User: A tyrosine on one of the target's strands lies against all three CDR loops of this nanobody. The target is a DUF3471 domain-containing protein from Hymenobacter, possibly just one domain of it.

Target sequence: MAAAQQAAPKRPDYSPYLGRYRDAWFGDVTVYQQGTQLWWKAARSPRLVGQLLPYRGNTYVVRWKDRSFNTVDAFTAFALDAQGRAASLKMDTIVPYPTGTSYDFQDLDLQRVE

Starting nanobody: EVQLVESGGGLVQAGGSLRLSCAASGFTYPNPLFTWYRQAPGKEREWVAAIIFFELLYYADSVKGRFTISRDNSKNTVYLQMNSLKPEDTAVYYCNVAEVDDNDNIRRYWGQGTQVTVSS

How do they fit together?

Expert: The structures and every change in binding described here come from computation, with no measurement to confirm them. Numbering is sequential along each chain, with no antibody scheme.

That tyrosine is target Tyr55, which hydrogen-bonds to the CDR1 backbone and contacts binder Ile52, Phe53 and Val100. Target Phe75, Ile94, Val95 and Pro96 offer more hydrophobic surface, while target Arg56, Arg63 and Asp73 supply charge.

User: What does Pro32Leu+Leu33Lys do in CDR1?

Expert: This mutant is far less likely to bind, by the model. Binder Pro32 only grazes target Tyr55, but Leu33 rests against target Phe75 and Ile94. Putting a charged lysine on that oily patch is plausibly costly, although the mutant has no reliable pose and the two substitutions cannot be separated.

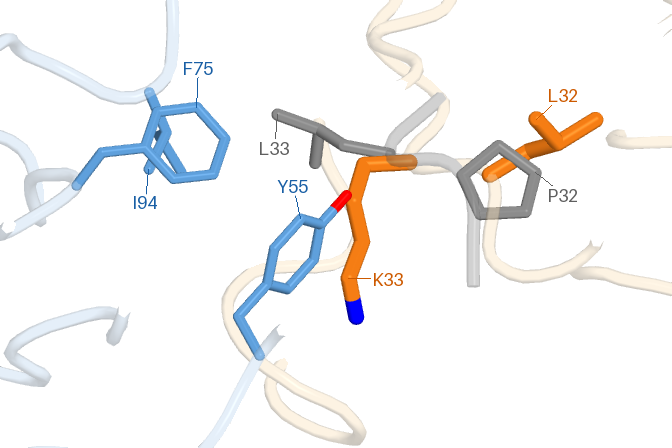
Pro32Leu+Leu33Lys is laid onto the starting pose near target Tyr55, Phe75 and Ile94, with old side chains gray, new ones orange and target residues blue. Each close-up shows one of several predicted models, with close polar atoms joined by dashes; some don't hold up in repeat predictions, and the text doesn't count them.

User: And Tyr58Val, in CDR2?

Expert: The calculation disfavors it. Binder Tyr58 hydrogen-bonds to target Arg63 and Asp73 and lies against Ile94. Valine has neither the reach nor the hydroxyl, which may be why the model cannot place the mutant with confidence.

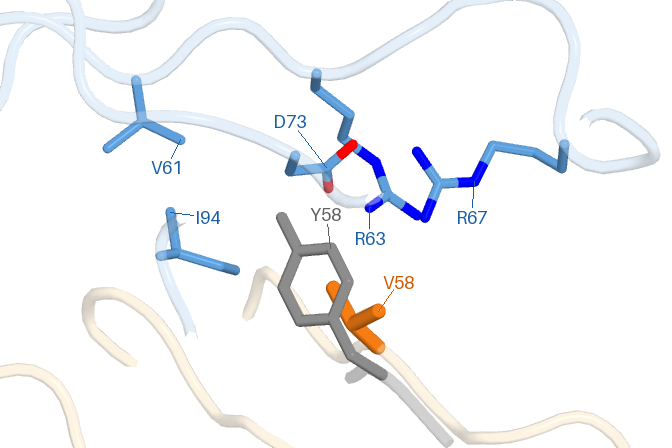
Tyr58Val is shown with target Arg63, Asp73 and Ile94.

User: What about Ile106Arg in CDR3?

Expert: It is a far better predicted binder and becomes the current lead. Binder Ile106 leans on target Phe75; arginine keeps that contact and adds a salt bridge to target Asp92. Its long carbon stem and charged tip seem well suited to an aromatic ring beside an acid. The pose also shifts, bringing binder Ile52 onto target Phe75 and binder Tyr58 onto target Asn70 and Val95.

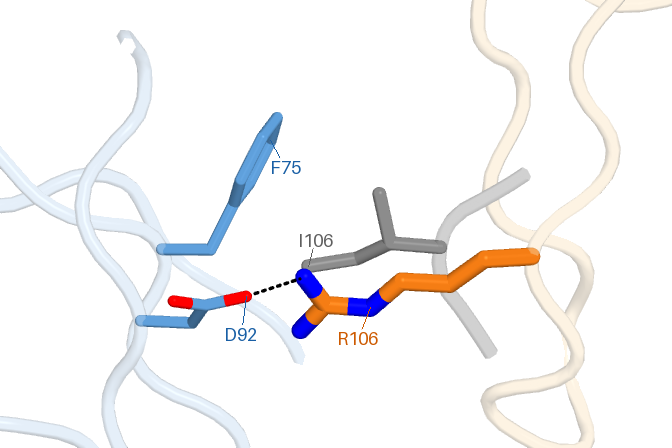
Ile106Arg is shown with target Phe75 and Asp92.

User: With Arg106 in place, how does Asp101Leu fare?

Expert: Predicted binding is about the same, so the current lead stays. Binder Asp101 only brushes target Arg56, and leucine does little more with Arg56 and Thr59. Binder Arg106 gains hydrogen bonds to the backbone of target Thr93 and Ile94, without a clear benefit.

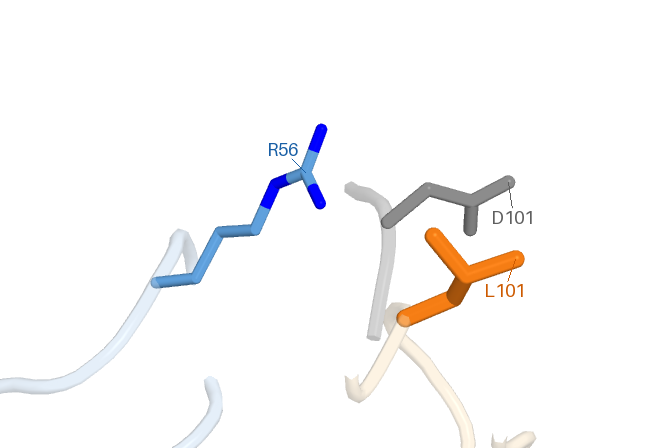
Asp101Leu is shown with target Arg56.

User: What happens with Tyr29Glu+Ala98Ile?

Expert: The pair makes a poorer predicted binder. In CDR1, Tyr29 lies against target Tyr55 and Arg56 and hydrogen-bonds to the Tyr55 backbone. Glutamate forms a salt bridge with Arg56 but gives up Tyr55. Binder residue 98, in CDR3, hardly reaches Tyr55 in either form, and binder Tyr58 loses target Asn70 and Val95. The missing ring may matter, but either substitution could be responsible.

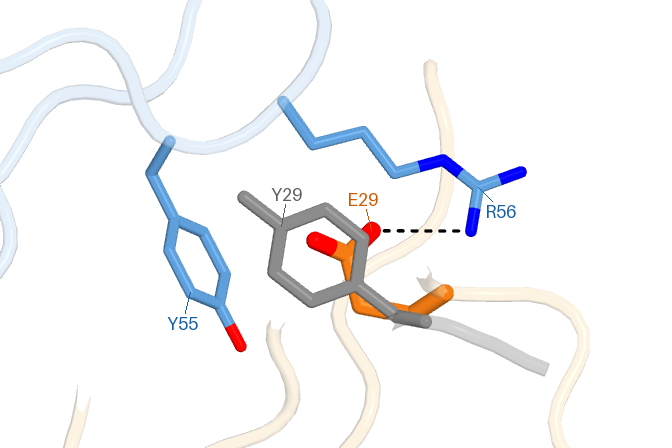
Tyr29Glu is shown with target Tyr55 and Arg56.

User: Does Asp102Ser change anything?

Expert: The calculation finds little difference. Binder Asp102 forms a salt bridge with target Arg56 in the starting design, but in the current lead it only skims Arg56 and Gly57. Serine makes no lasting contact, so there seems to be little to lose. It is not carried forward.

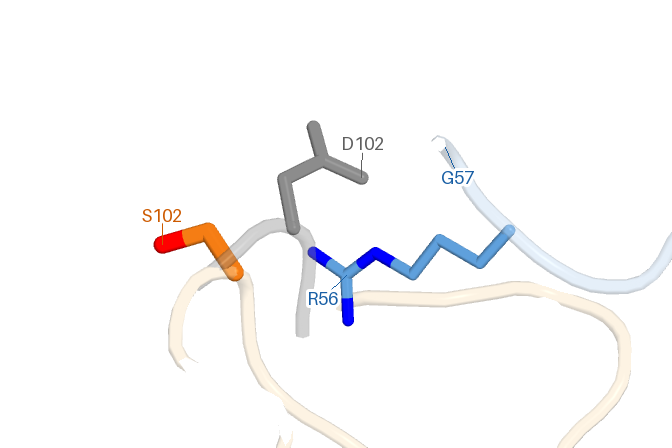
Asp102Ser is shown with target Arg56 and Gly57.

User: And Asp102Glu, which keeps the charge?

Expert: This mutant is about as likely to bind as the current lead, by the model. Despite its extra length, glutamate also stays at the fringe of target Arg56. A nearby opposite charge does not guarantee a salt bridge, and Asp102 stays.

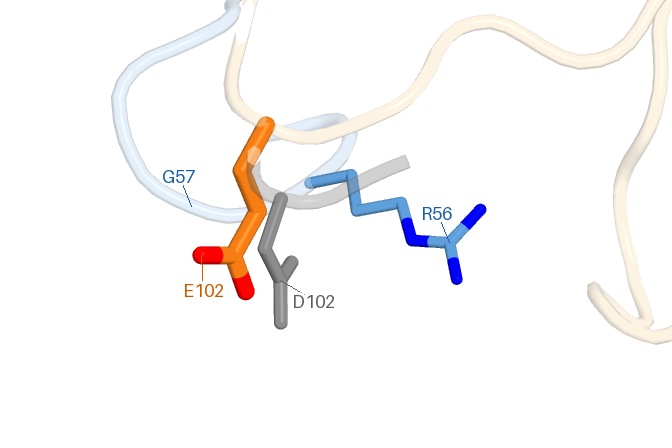
Asp102Glu is shown with target Arg56 and Gly57.

User: How does Phe53Leu in CDR2 compare?

Expert: It is favored by the calculation and joins Arg106 in the current lead. Both side chains at binder position 53 sit against target Leu53, Tyr55 and Val61, and binder Ile52 now also reaches target Ile94. The smaller leucine may fit this hydrophobic patch more comfortably, though its unchanged partners leave the reason uncertain.

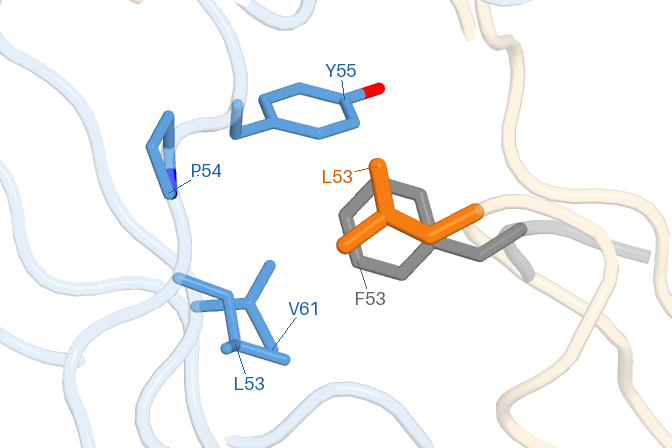
Phe53Leu is shown with target Leu53, Pro54, Tyr55 and Val61.

User: What does Tyr29Asp do?

Expert: It is less likely to bind, by the model. Binder Tyr29 rests on target Arg56 in the current lead. Aspartate keeps that contact and adds a salt bridge to Arg56 and a hydrogen bond to target Tyr55, so the contacts alone do not explain the decline. Together with the glutamate mutant, it suggests that a broad ring serves better here than an acid, which is costly to strip of water.

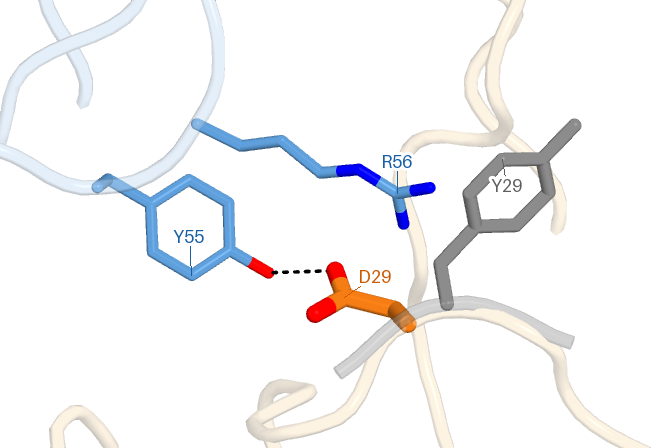
Tyr29Asp is shown with target Tyr55 and Arg56.

User: What about Pro32Tyr?

Expert: The result is a poorer predicted binder. At binder position 32, proline and tyrosine alike make only glancing contact with target Tyr55. The cause may lie within CDR1, where proline's constrained backbone could help position Asn31 and Leu33.

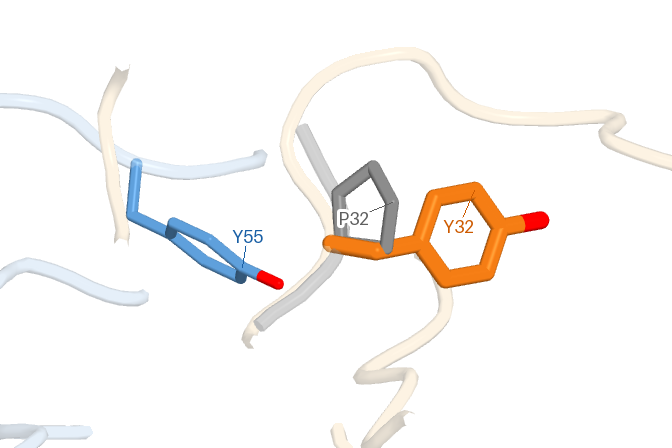
Pro32Tyr is shown with target Tyr55.

User: How does Pro30Ser+Arg106Ile come out?

Expert: The calculation strongly disfavors it. Binder Pro30 scarcely meets target Arg56, and serine has no stable partner. Isoleucine at 106 keeps target Phe75 but loses the salt bridge to Asp92, and binder Tyr37, Ile52 and Tyr58 each lose some packing. Given the large predicted gain from Ile106Arg alone, its reversal is the likely main cause, though Pro30Ser may contribute.

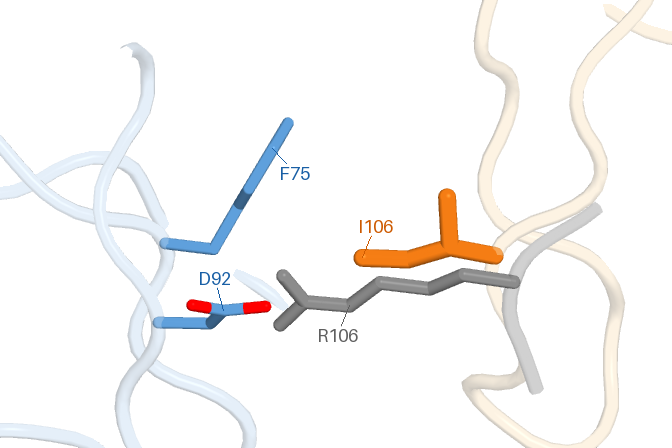
Arg106Ile is shown with target Phe75 and Asp92.

User: And Phe54Arg in CDR2?

Expert: Predicted binding is essentially unchanged. Neither side chain at binder position 54 holds a contact with the target, which probably explains the tolerance. Binder Tyr37 loses target Pro96 at no evident cost, and Phe54 stays.

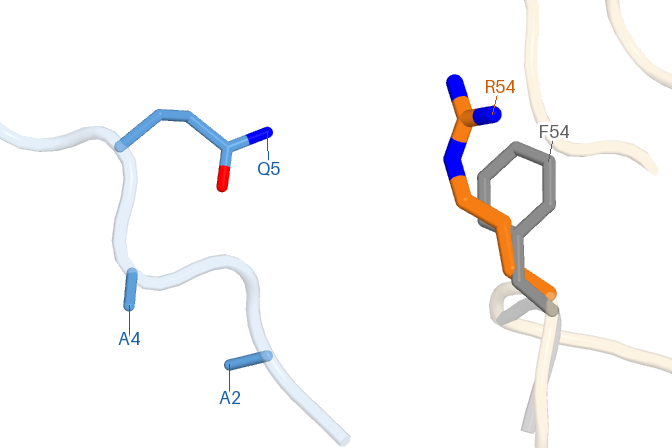
Phe54Arg is shown with target Ala2, Ala4 and Gln5.

User: What does Pro32Gly+Asp102Ser give?

Expert: It gives a mutant less likely to bind, by the model. Binder residues 32 and 102 remain marginal to target Tyr55 and Arg56, respectively. Elsewhere, binder Trp47 gains a hydrogen bond to the target Pro96 backbone, but binder Tyr37, Val100 and Asp104 lose target Pro96, Phe75 and Ala77, in that order. Since Asp102Ser alone is neutral on an earlier lead, suspicion falls on glycine. With both a large and a tiny replacement disfavored, proline's rigidity looks like the useful property.

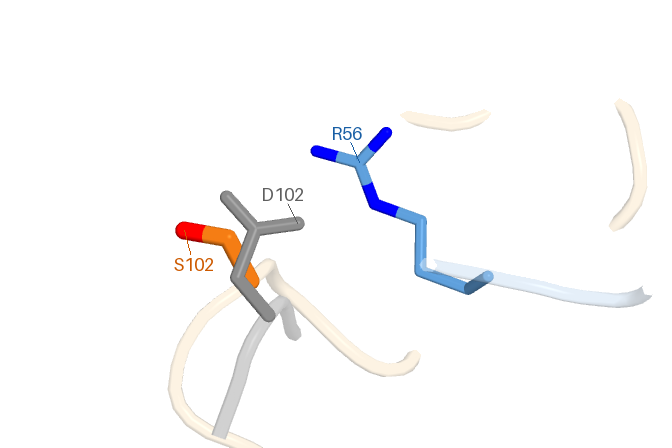
Asp102Ser is shown with target Arg56.

User: What about Leu56Arg+Tyr58Gln in CDR2?

Expert: This is a far poorer predicted binder. Binder Leu56 lies against target Leu53 and Arg63. Arginine there forms a salt bridge with target Asp73, but brings its positive charge close to target Arg63 and Arg67. Glutamine at 58 loses the tyrosine's hydrogen bond to Asp73 and its packing across target Asn70, Ile94 and Val95. The pose shifts, and binder Ile52 leaves target Tyr55 and Phe75. Repulsion and the missing ring could both contribute.

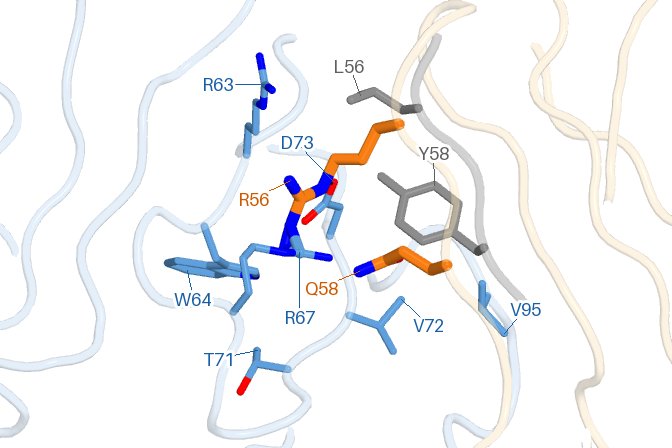
Leu56Arg+Tyr58Gln is shown with target Arg63, Arg67, Asp73 and Val95.

User: How does Asp102Ser+Asp104Gly fare in CDR3?

Expert: It is more likely to bind, by the model, and both substitutions enter the current lead. Before, binder Asp102 grazes target Arg56 and Asp104 rests on target Ala77. Now Ser102 sits against Arg56 and forms backbone-to-backbone hydrogen bonds with target Asn58 and Thr59. The backbones of binder Asp101 and Gly104 also bond to Thr59, although binder Ile52 loses target Ile94.

Glycine may let the loop bend into closer register with the target. Serine alone is neutral and glycine has no mutant of its own, so the gain could come from Asp104Gly or from the combination.

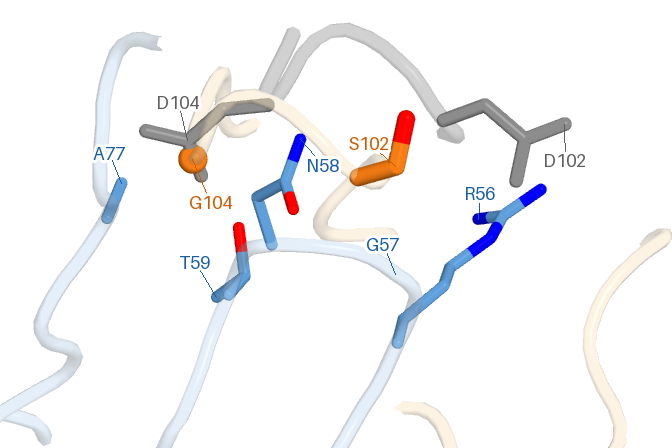
Asp102Ser+Asp104Gly is shown with target Arg56, Asn58, Thr59 and Ala77.

User: And Asn103Tyr, between those two?

Expert: The calculation neither favors nor disfavors it, and Asn103 stays. Binder Asn103 lightly touches target Thr59 and Ala77, and tyrosine adds only a glancing contact with target Lys90. Binder Ser102 loses its backbone-to-backbone bonds with Asn58 and Thr59, which cautions against crediting those bonds with all of the preceding gain.

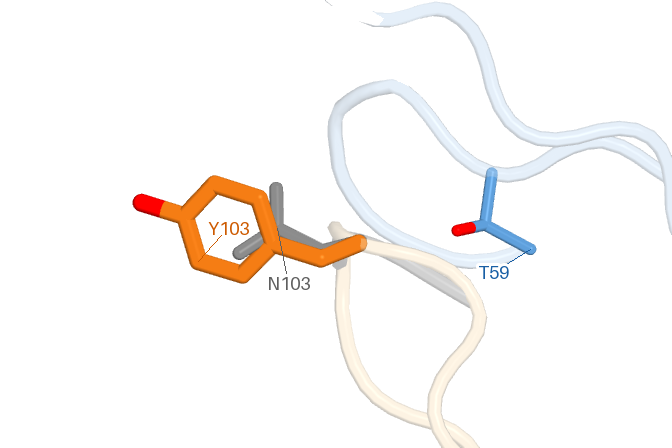
Asn103Tyr is shown with target Thr59.

User: What does Leu33Phe+Tyr58Val do?

Expert: The mutant is much less likely to bind, by the model, and has no dependable pose. In the current lead, binder Leu33 contacts target Phe75 and Ile94, while Tyr58 spans target Asn70, Asp73, Ile94 and Val95. Tyr58Val is already disfavored alone in the starting design. Phenylalanine might add crowding at position 33, but its share is unknown.

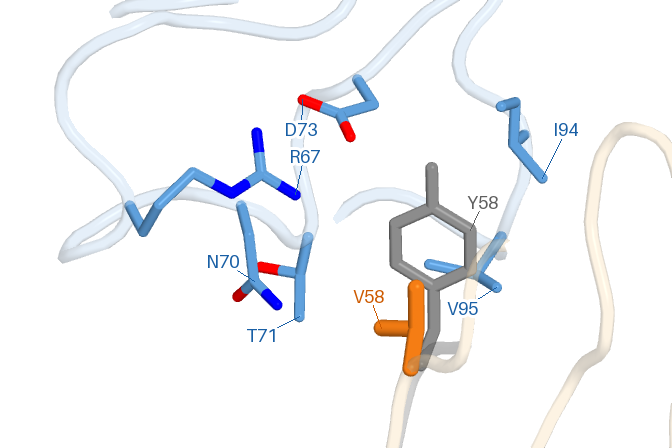
Tyr58Val is laid onto the current lead's pose near target Asn70, Asp73, Ile94 and Val95.

User: Which design is best overall?

Expert: The one carrying Phe53Leu+Asp102Ser+Asp104Gly+Ile106Arg. It is a far better predicted binder than the starting nanobody, and the model is confident of its interface.

Final nanobody: EVQLVESGGGLVQAGGSLRLSCAASGFTYPNPLFTWYRQAPGKEREWVAAIILFELLYYADSVKGRFTISRDNSKNTVYLQMNSLKPEDTAVYYCNVAEVDSNGNRRRYWGQGTQVTVSS

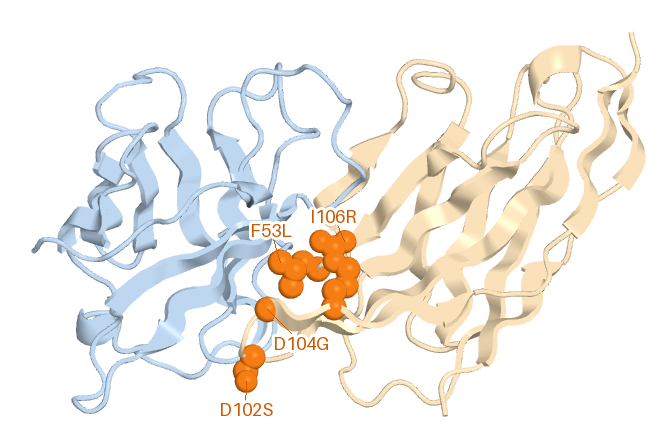
The whole final complex is shown with the target pale blue, the binder pale orange and the side chains that differ from the start as orange spheres.

User: So what does this target want from a binder?

Expert: The predictions favor hydrophobic cover for target Tyr55, Phe75 and Ile94, supplied by binder Leu33, Ile52, Leu53 and Val100, with framework Trp47 against target Val95 and Pro96. At binder position 53, leucine is preferred to phenylalanine. The clearest gain comes from arginine at 106, which lies on target Phe75 and pairs with Asp92.

They also favor tyrosine at binder position 58, for packing and a hydrogen bond to target Asp73, and tyrosine at 29, against target Tyr55 and Arg56. Proline at 32 appears to support CDR1. Serine at 102 together with glycine at 104 brings the CDR3 backbone against target Asn58 and Thr59. Binder positions 54, 101 and 103 tolerate the substitutions tried, with no predicted gain.

The calculation argues against acids at binder position 29, replacing Pro32, shrinking Tyr58 and giving up Arg106. Lysine or phenylalanine at 33 and arginine at 56 also look risky, though each appears only in a double mutant. A new salt bridge is no assurance of better predicted binding: the favored one here keeps the existing packing and pairs with a target acid.